The target is a bromo domain-containing protein from Amniota.

Target sequence: MELQLTPFTVLLRSVLDQLQEKDSARIFAQPVNLKEVPDYLDHIKHPMDFSTMRKRLDAQGYKNLSEFEEDFNLIIDNCMKYNAKDTIFYRAAVRLRDQGGVNQVLEVLKKKVQH

Starting nanobody, numbered sequentially along the chain: QVQLVESGGGSVQAGGSLRLSCAASGNTGSIELSGWFRQAPGKEREGVAALLNRGDEGYYADSVKGRFTVSLDNAKNTVYLQMNSLKPEDTALYYCAAKLTLHPNQRIFDDDYDYWGQGTQVTVSA

The predicted pose of the binder on its target:
Amino acid sequence: MELQLTPFTVLLRSVLDQLQEKDSARIFAQPVNLKEVPDYLDHIKHPMDFSTMRKRLDAQGYKNLSEFEEDFNLIIDNCMKYNAKDTIFYRAAVRLRDQGGVNQVLEVLKKKVQH
Amino acid sequence: QVQLVESGGGSVQAGGSLRLSCAASGNTGSIELSGWFRQAPGKEREGVAALLNRGDEGYYADSVKGRFTVSLDNAKNTVYLQMNSLKPEDTALYYCAAKLTLHPNQRIFDDDYDYWGQGTQVTVSA
Repeated sequence: MELQLTPFTVLLRSVLDQLQEKDSARIFAQPVNLKEVPDYLDHIKHPMDFSTMRKRLDAQGYKNLSEFEEDFNLIIDNCMKYNAKDTIFYRAAVRLRDQGGVNQVLEVLKKKVQH
Repeated sequence: QVQLVESGGGSVQAGGSLRLSCAASGNTGSIELSGWFRQAPGKEREGVAALLNRGDEGYYADSVKGRFTVSLDNAKNTVYLQMNSLKPEDTALYYCAAKLTLHPNQRIFDDDYDYWGQGTQVTVSA
């Protein structure tokens, strides 16, 4: 029996692909390695990264756009909380946030569907 | 091991341009962050620009933002610093540096880079 993807899941996959494309250095591609950063969970209660979002998406685990946006915002917010402002990872998170969020990507995709 | 060699320094009048090159050899595929630093006589070494090698993403000190551009040519394993609208205060010995592994809270311009070049002199006359 083939798994049938909903139109919503297909849309979110397209959004996730475009958001991850903006992380060109792949800083947010995988979970923070807790062996390398053993105090990470002392500061960050809900770790998130693009691979974790993709697993949840593939399991059809997002009920709505708001849940998806929350996870994307966690990627940004966790990085800006754990890292100081004058650090590489903090600056990469700011760049990712400023290049466009979920709503901006959705507006681009809506234009493509309308035509 | 990584070896870094700078070139392209020289003398130029204010308002001029120079392009510095940092040729890398050895285990260059492991470099995650490239940096440009400078040191004027009697001053501490300061960061100028940094590049995330894997995204070709550049970061700049406020004093050079808009005038300097850092870039990478993967085929030549060479990082460039394009310096436009040069000012006398840009006069310094310029170093390139490479860092193999980024860690959380890695400051852009800490001096804890793993490998350093010997430097190339840039002199900007009024």

All structures and outcomes described here are computed, and none has been measured in an experiment.

The first design carries G55H in CDR2 of the nanobody and ranks far lower than the starting sequence. G55 lies at the edge of the interface, just grazing the target loop residues S24 and A25. With histidine there, the complex cannot be modelled reliably. A bulky ring may not fit so close to the target loop, or CDR2 may depend on the flexibility of glycine. The starting sequence remains the parent for further mutations.

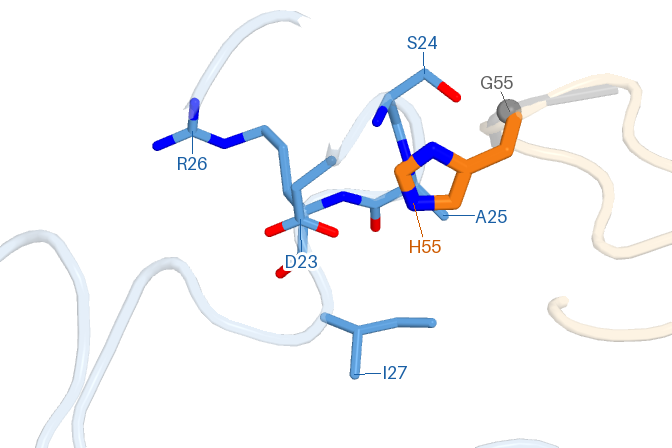
G55H, laid onto the parent's pose near target residues S24, A25 and R26, with the old side chain in gray, the new one in orange and the target in blue. Only one of the repeated predictions is pictured each time, with dashes for its possible hydrogen bonds; a bond that most other predictions lack is treated as absent in the text.

R54H, at the neighbouring CDR2 position, leaves the ranking essentially unchanged. The arginine rests against target A25 and R26, close to the positive charge of the latter, whereas histidine only brushes S24 and A25. Binder D56 gains a salt bridge to target R95, but the backbone hydrogen bonds from G58 to target R95 and from I108 to target D86 disappear. Gains and losses may cancel, and the mutation is not kept.

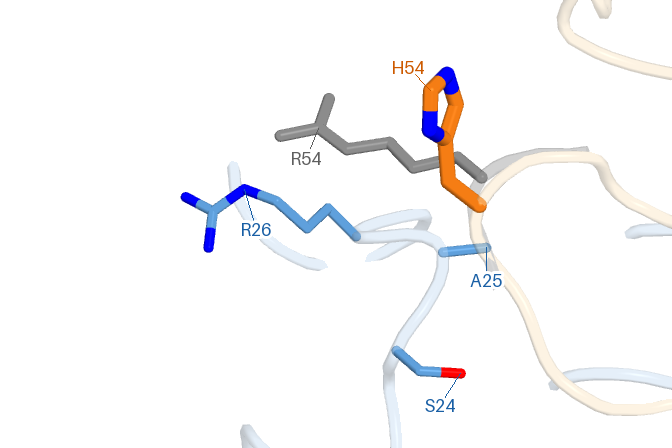
R54H beside target residues S24, A25 and R26.

With E57I, also in CDR2, predicted binding is stronger. The glutamate forms a hydrogen bond to target S24 and a salt bridge to R95, on a target helix. Isoleucine gives up both but still lies against R95. Nearby, binder Y59 trades its contact with R95 for one with target I88, and G58 loses its backbone bond to R95. Exposed salt bridges often contribute little because water competes for both partners, so nonpolar contact with the arginine's long side chain may serve better here. This design becomes the parent.

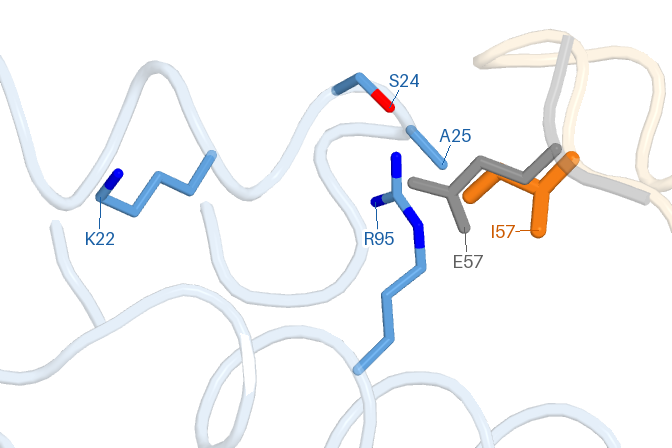
E57I with target residues S24, A25 and R95.

The CDR3 mutation N105L makes the modelled interface deteriorate sharply. The asparagine donates hydrogen bonds to the backbone of target Y82 and A84, while its own backbone bonds to target N83, anchoring CDR3 where a target helix runs into a loop. Leucine keeps only a contact with Y82. Although similar in size, it has no polar group to offer the target backbone, which probably explains the drop. N105 is retained.

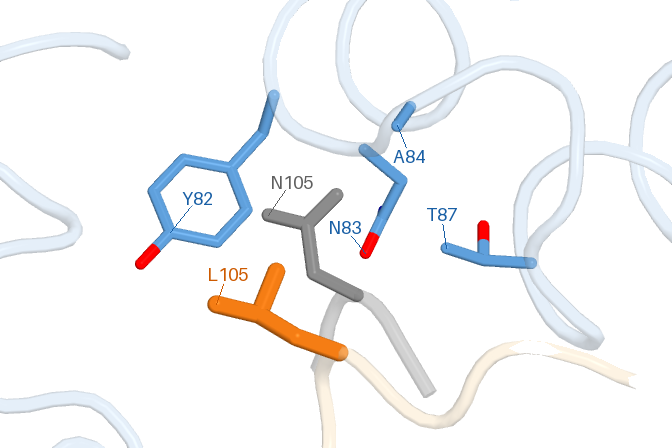
N105L with target residues Y82, N83 and A84.

P104Q, one position earlier in CDR3, ranks higher than the parent. Proline contacts target V37 and Y82. Glutamine preserves these contacts, restores one with F89 that was lost on introducing E57I, and adds a hydrogen bond to target N83. Its methylene groups appear to suit the hydrophobic surroundings while its amide finds a polar partner. Elsewhere, binder K65 no longer sits near the like charge of target R91. The parent now carries E57I and P104Q.

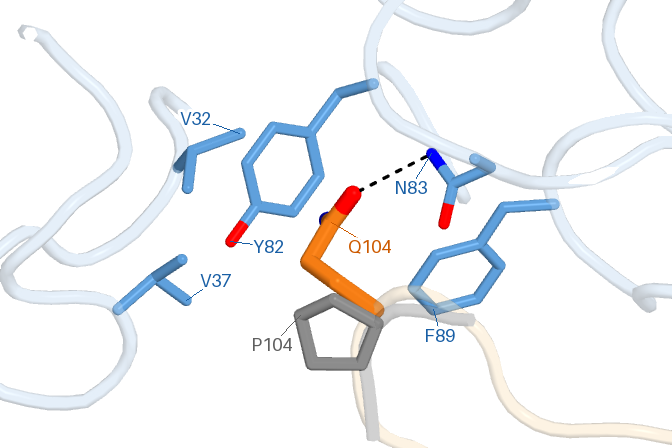
P104Q among target residues V37, Y82, N83 and F89.

Combining Y59I in CDR2 with I108L in CDR3 has no appreciable effect on predicted binding. Y59 lies against target R91, while the shorter isoleucine makes only glancing contact with I88 and R91. L108 keeps the contacts of I108 with those same target residues and forms a backbone hydrogen bond to target D86 that this parent lacks. The mutations could be individually neutral or could offset one another, and neither is carried forward.

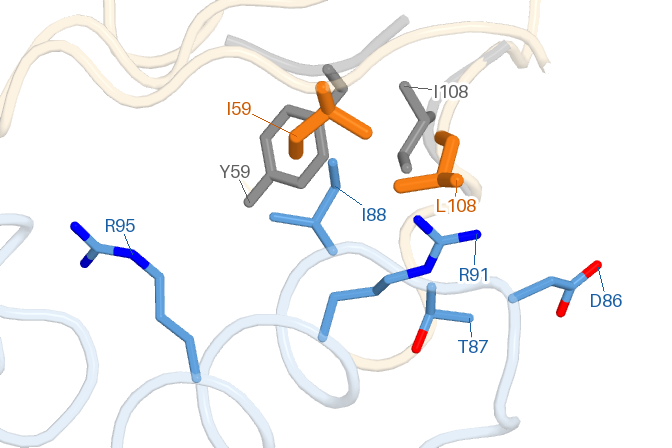
Y59I and I108L with target residues D86, I88 and R91.

G55S ranks about level with the parent. Serine turns the marginal contact of glycine with target S24 and A25 into a closer fit, and binder R107 gains a contact with target D86, without any net benefit. Glycine is therefore not strictly required, and size is the likelier reason for the earlier result with histidine. The parent keeps G55.

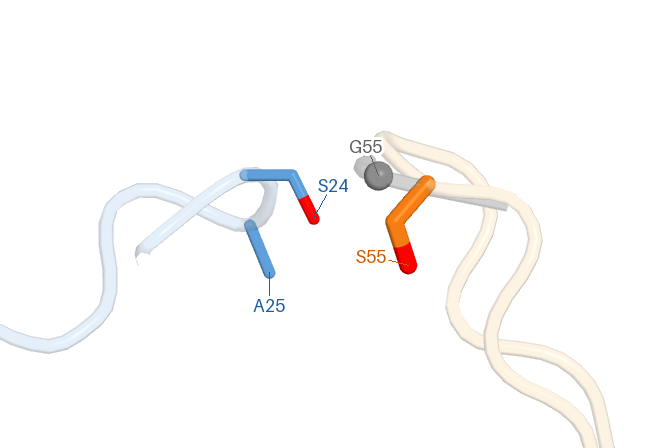
G55S beside target residues S24 and A25.

When G55N is paired with L102F in CDR3, predicted binding is much weaker. N55 touches target S24 and forms a hydrogen bond to it, and F102 contacts target I88 and F89 just as leucine does. Binder R54 gains a hydrogen bond to the backbone of target A25, while L52 loses contact with that residue. These changes do not explain so large a fall. Both new side chains are bulkier and either could strain the fit, but their effects cannot be separated. The pair is discarded.

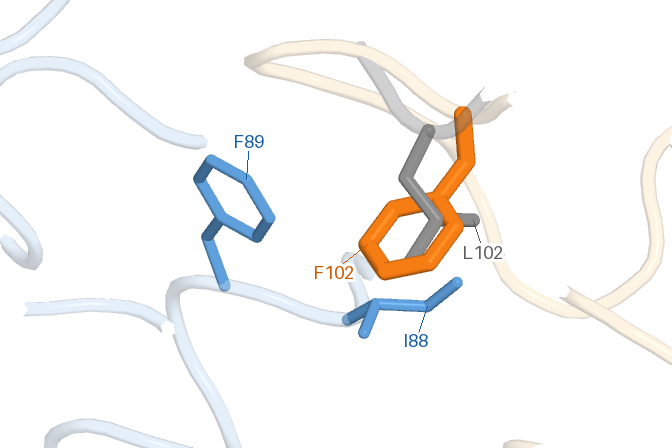
L102F with target residues I88 and F89.

Y59D neither raises nor lowers the ranking appreciably. The aromatic ring that lies against target R91 gives way to a carboxylate that forms a salt bridge with it, and binder L52 loses contact with target A25. As at position 57, pairing an acid with a target arginine seems to offer no advantage over covering it with a larger, less polar group. The parent is unchanged.

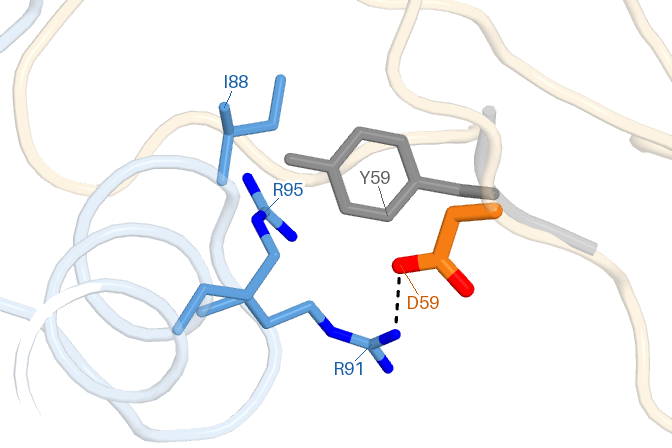
Y59D with target residues I88, R91 and R95.

The design with H103V and N105S, both in CDR3, ranks far lower. Position 103 only skims target F89, whether it holds histidine or valine. S105 forms a hydrogen bond to target N83 but lacks the bonds that asparagine makes to the backbone of Y82 and A84. The same bonds are lost with N105L, which makes N105S the more likely cause, although a contribution from H103V cannot be excluded. Neither mutation is kept.

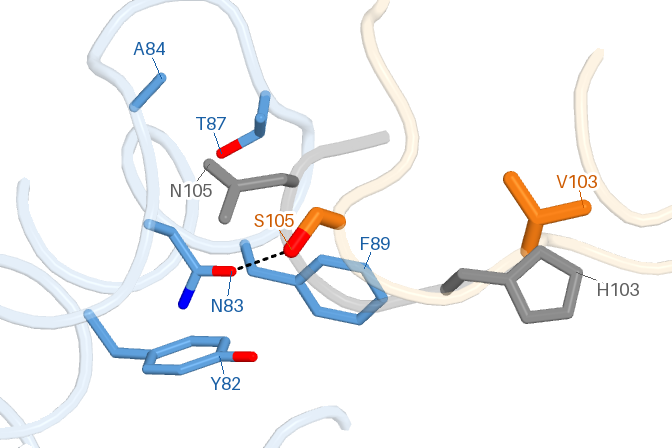
H103V and N105S with target residues Y82, N83, A84 and F89.

With Y59F in CDR2 and Q106L in CDR3, the modelled interface improves. F59 keeps the contact with target R91 and also reaches I88. Q106 engages target I88 through a backbone-to-backbone hydrogen bond, which leucine preserves while adding nonpolar contact with the same residue. Binder G55 gains a backbone hydrogen bond to target S24, and L52 loses contact with A25. Fuller burial of the hydrophobic I88 is a plausible explanation, though this design alone cannot assign it to either mutation. Both join E57I and P104Q in the new parent.

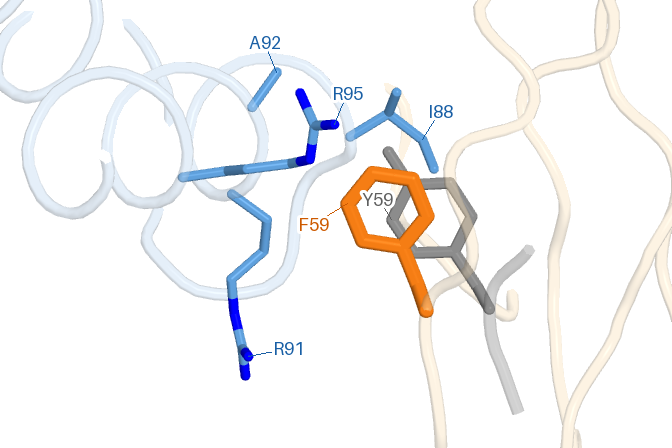
Y59F with target residues I88, R91, A92 and R95.

H103Y leaves predicted binding about the same. Like histidine and valine, tyrosine makes only slight contact with target F89, and the contact that binder L52 regains with target A25 brings no evident benefit. This position seems to lie at the margin of the interface, consistent with N105S being the main cause of the earlier double mutant's decline. H103 stays.

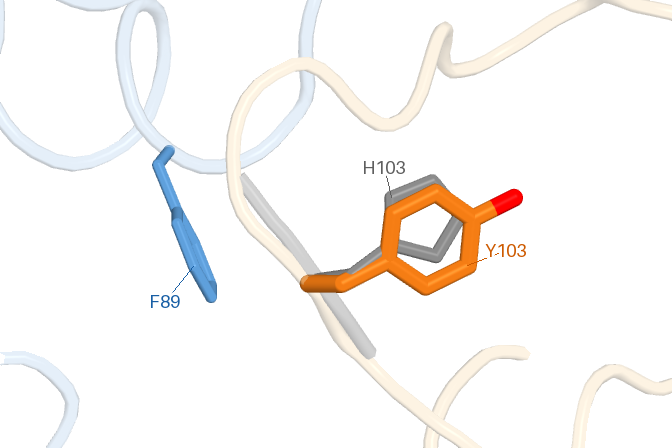
H103Y near target residue F89.

Q104N and I108Q together rank lower than the parent. The shorter N104 still bonds to target N83 and contacts Y82 and F89, but no longer reaches V37. I108 lies across target D86, T87, I88 and R91, with a backbone hydrogen bond to D86. Glutamine loses that bond and much of the surface contact, keeping I88 and forming a hydrogen bond to R91. Reduced nonpolar contact at either position could account for the result, and both mutations are dropped.

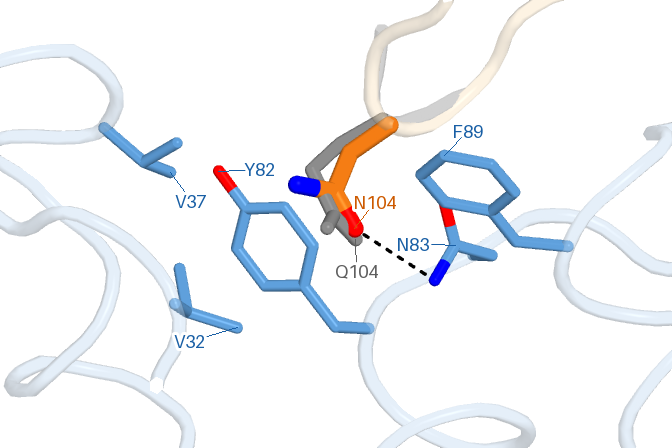
Q104N among target residues V37, Y82, N83 and F89.

The reversion F59Y makes no real difference to the ranking. Tyrosine contacts target I88 and R91 just as phenylalanine does, so the hydroxyl group appears unimportant. Because this design retains L106, it points to Q106L as the main source of the gain from the Y59F and Q106L pair. The parent keeps F59.

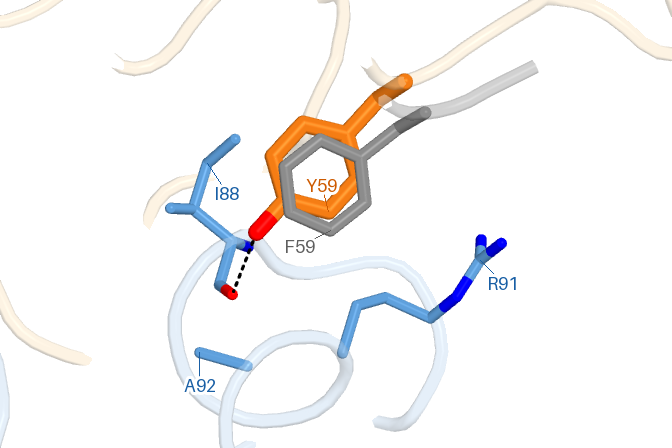
F59Y with target residues I88, R91 and A92.

L33R, in CDR1, weakens predicted binding. Both leucine and arginine touch target I88, so the contacts alone do not reveal the cause. A reasonable inference is that arginine brings a charge into the hydrophobic cluster around I88 without finding a partner for it. L33 is retained.

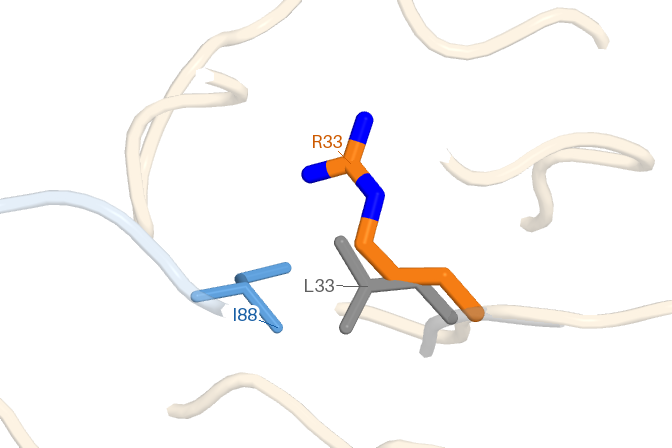
L33R beside target residue I88.

For N53Q in CDR2, the modelled interface is effectively unchanged. Neither asparagine nor the longer glutamine makes a persistent contact with the target, so this conservative mutation has little to gain or disturb. It is not carried forward.

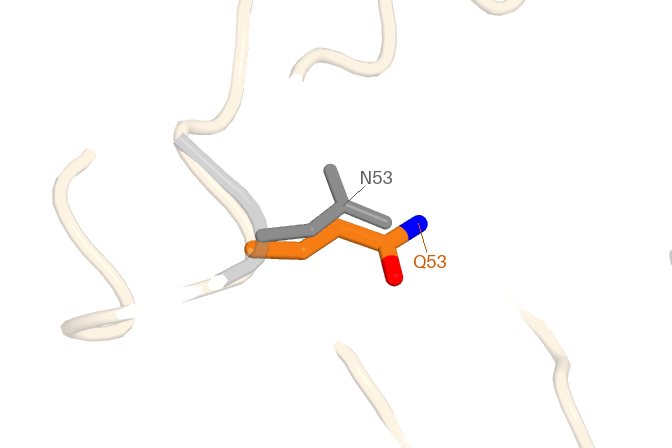
N53Q, with no target residue close enough to be drawn.

R54L ranks on a par with the parent. Here the arginine lies against target A25 and forms a hydrogen bond to its backbone. Leucine gives up that bond but contacts both A25 and R26, and binder L52 also touches A25. Together with R54H, this suggests that the target loop has little preference among these side chains. R54 remains.

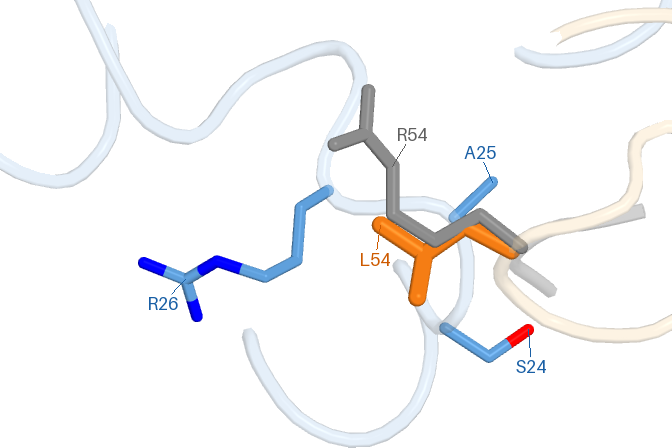
R54L beside target residues S24, A25 and R26.

With F59N and N105L combined, predicted binding is far weaker. N59 exchanges the ring's contacts with target I88 and R91 for a hydrogen bond to R95. L105 touches target Y82 and N83 and keeps the backbone bond to N83, but again cannot bond to the backbone of Y82 and A84. Binder Q104 gains contact with target V32, while G55 loses its bond to S24. N105L alone causes a large fall in an earlier parent and is probably the main cause here, leaving the effect of F59N uncertain. The parent is retained.

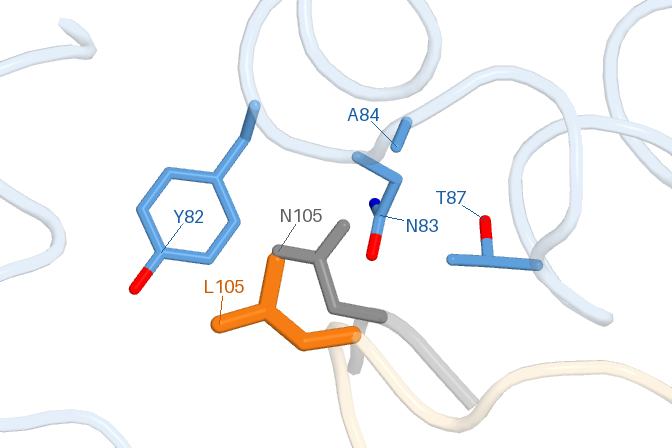
N105L with target residues Y82, N83 and A84.

The best design overall carries E57I, Y59F, P104Q and Q106L. It ranks far higher than the starting nanobody, and its interface is modelled with confidence.

Final sequence: QVQLVESGGGSVQAGGSLRLSCAASGNTGSIELSGWFRQAPGKEREGVAALLNRGDIGFYADSVKGRFTVSLDNAKNTVYLQMNSLKPEDTALYYCAAKLTLHQNLRIFDDDYDYWGQGTQVTVSA

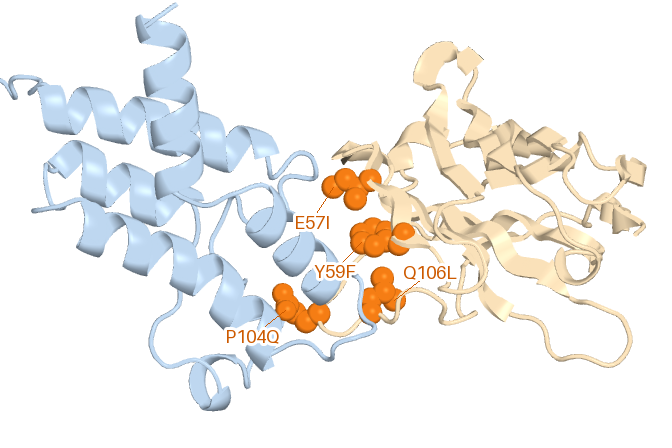
The whole final complex, with the target in pale blue, the binder in pale orange and the side chains that differ from the start as orange spheres.

For this target, the predictions favor a polar CDR3 anchor surrounded by nonpolar contact. The anchor is binder N105, whose amide bonds to the backbone of target Y82 and A84; every design that replaces it ranks far lower. Beside it, glutamine at 104 spans target V37, Y82 and F89 while bonding to N83. Target I88 is the hydrophobic centre, covered by binder L33, L52, F59, L106 and I108, with L102 against the adjacent F89. Leucine is favored over glutamine at 106, and an aliphatic residue appears suitable at 108. Backbone bonds from these two positions to target I88 and D86 hold CDR3 in place, alongside a salt bridge from binder R107 to D86 whose contribution is untested.

At target R95, the predictions prefer isoleucine at binder position 57 to a salt-bridging glutamate, and an acid at 59 gains nothing from target R91. Positions 53, 54, 59 and 103 tolerate several substitutions, while 55 is best kept as small as glycine or serine. The changes to avoid are loss of the amide at 105, a bulky residue at 55 and a positive charge at 33. L102F, Q104N and I108Q also warrant caution, although each appears only alongside another mutation.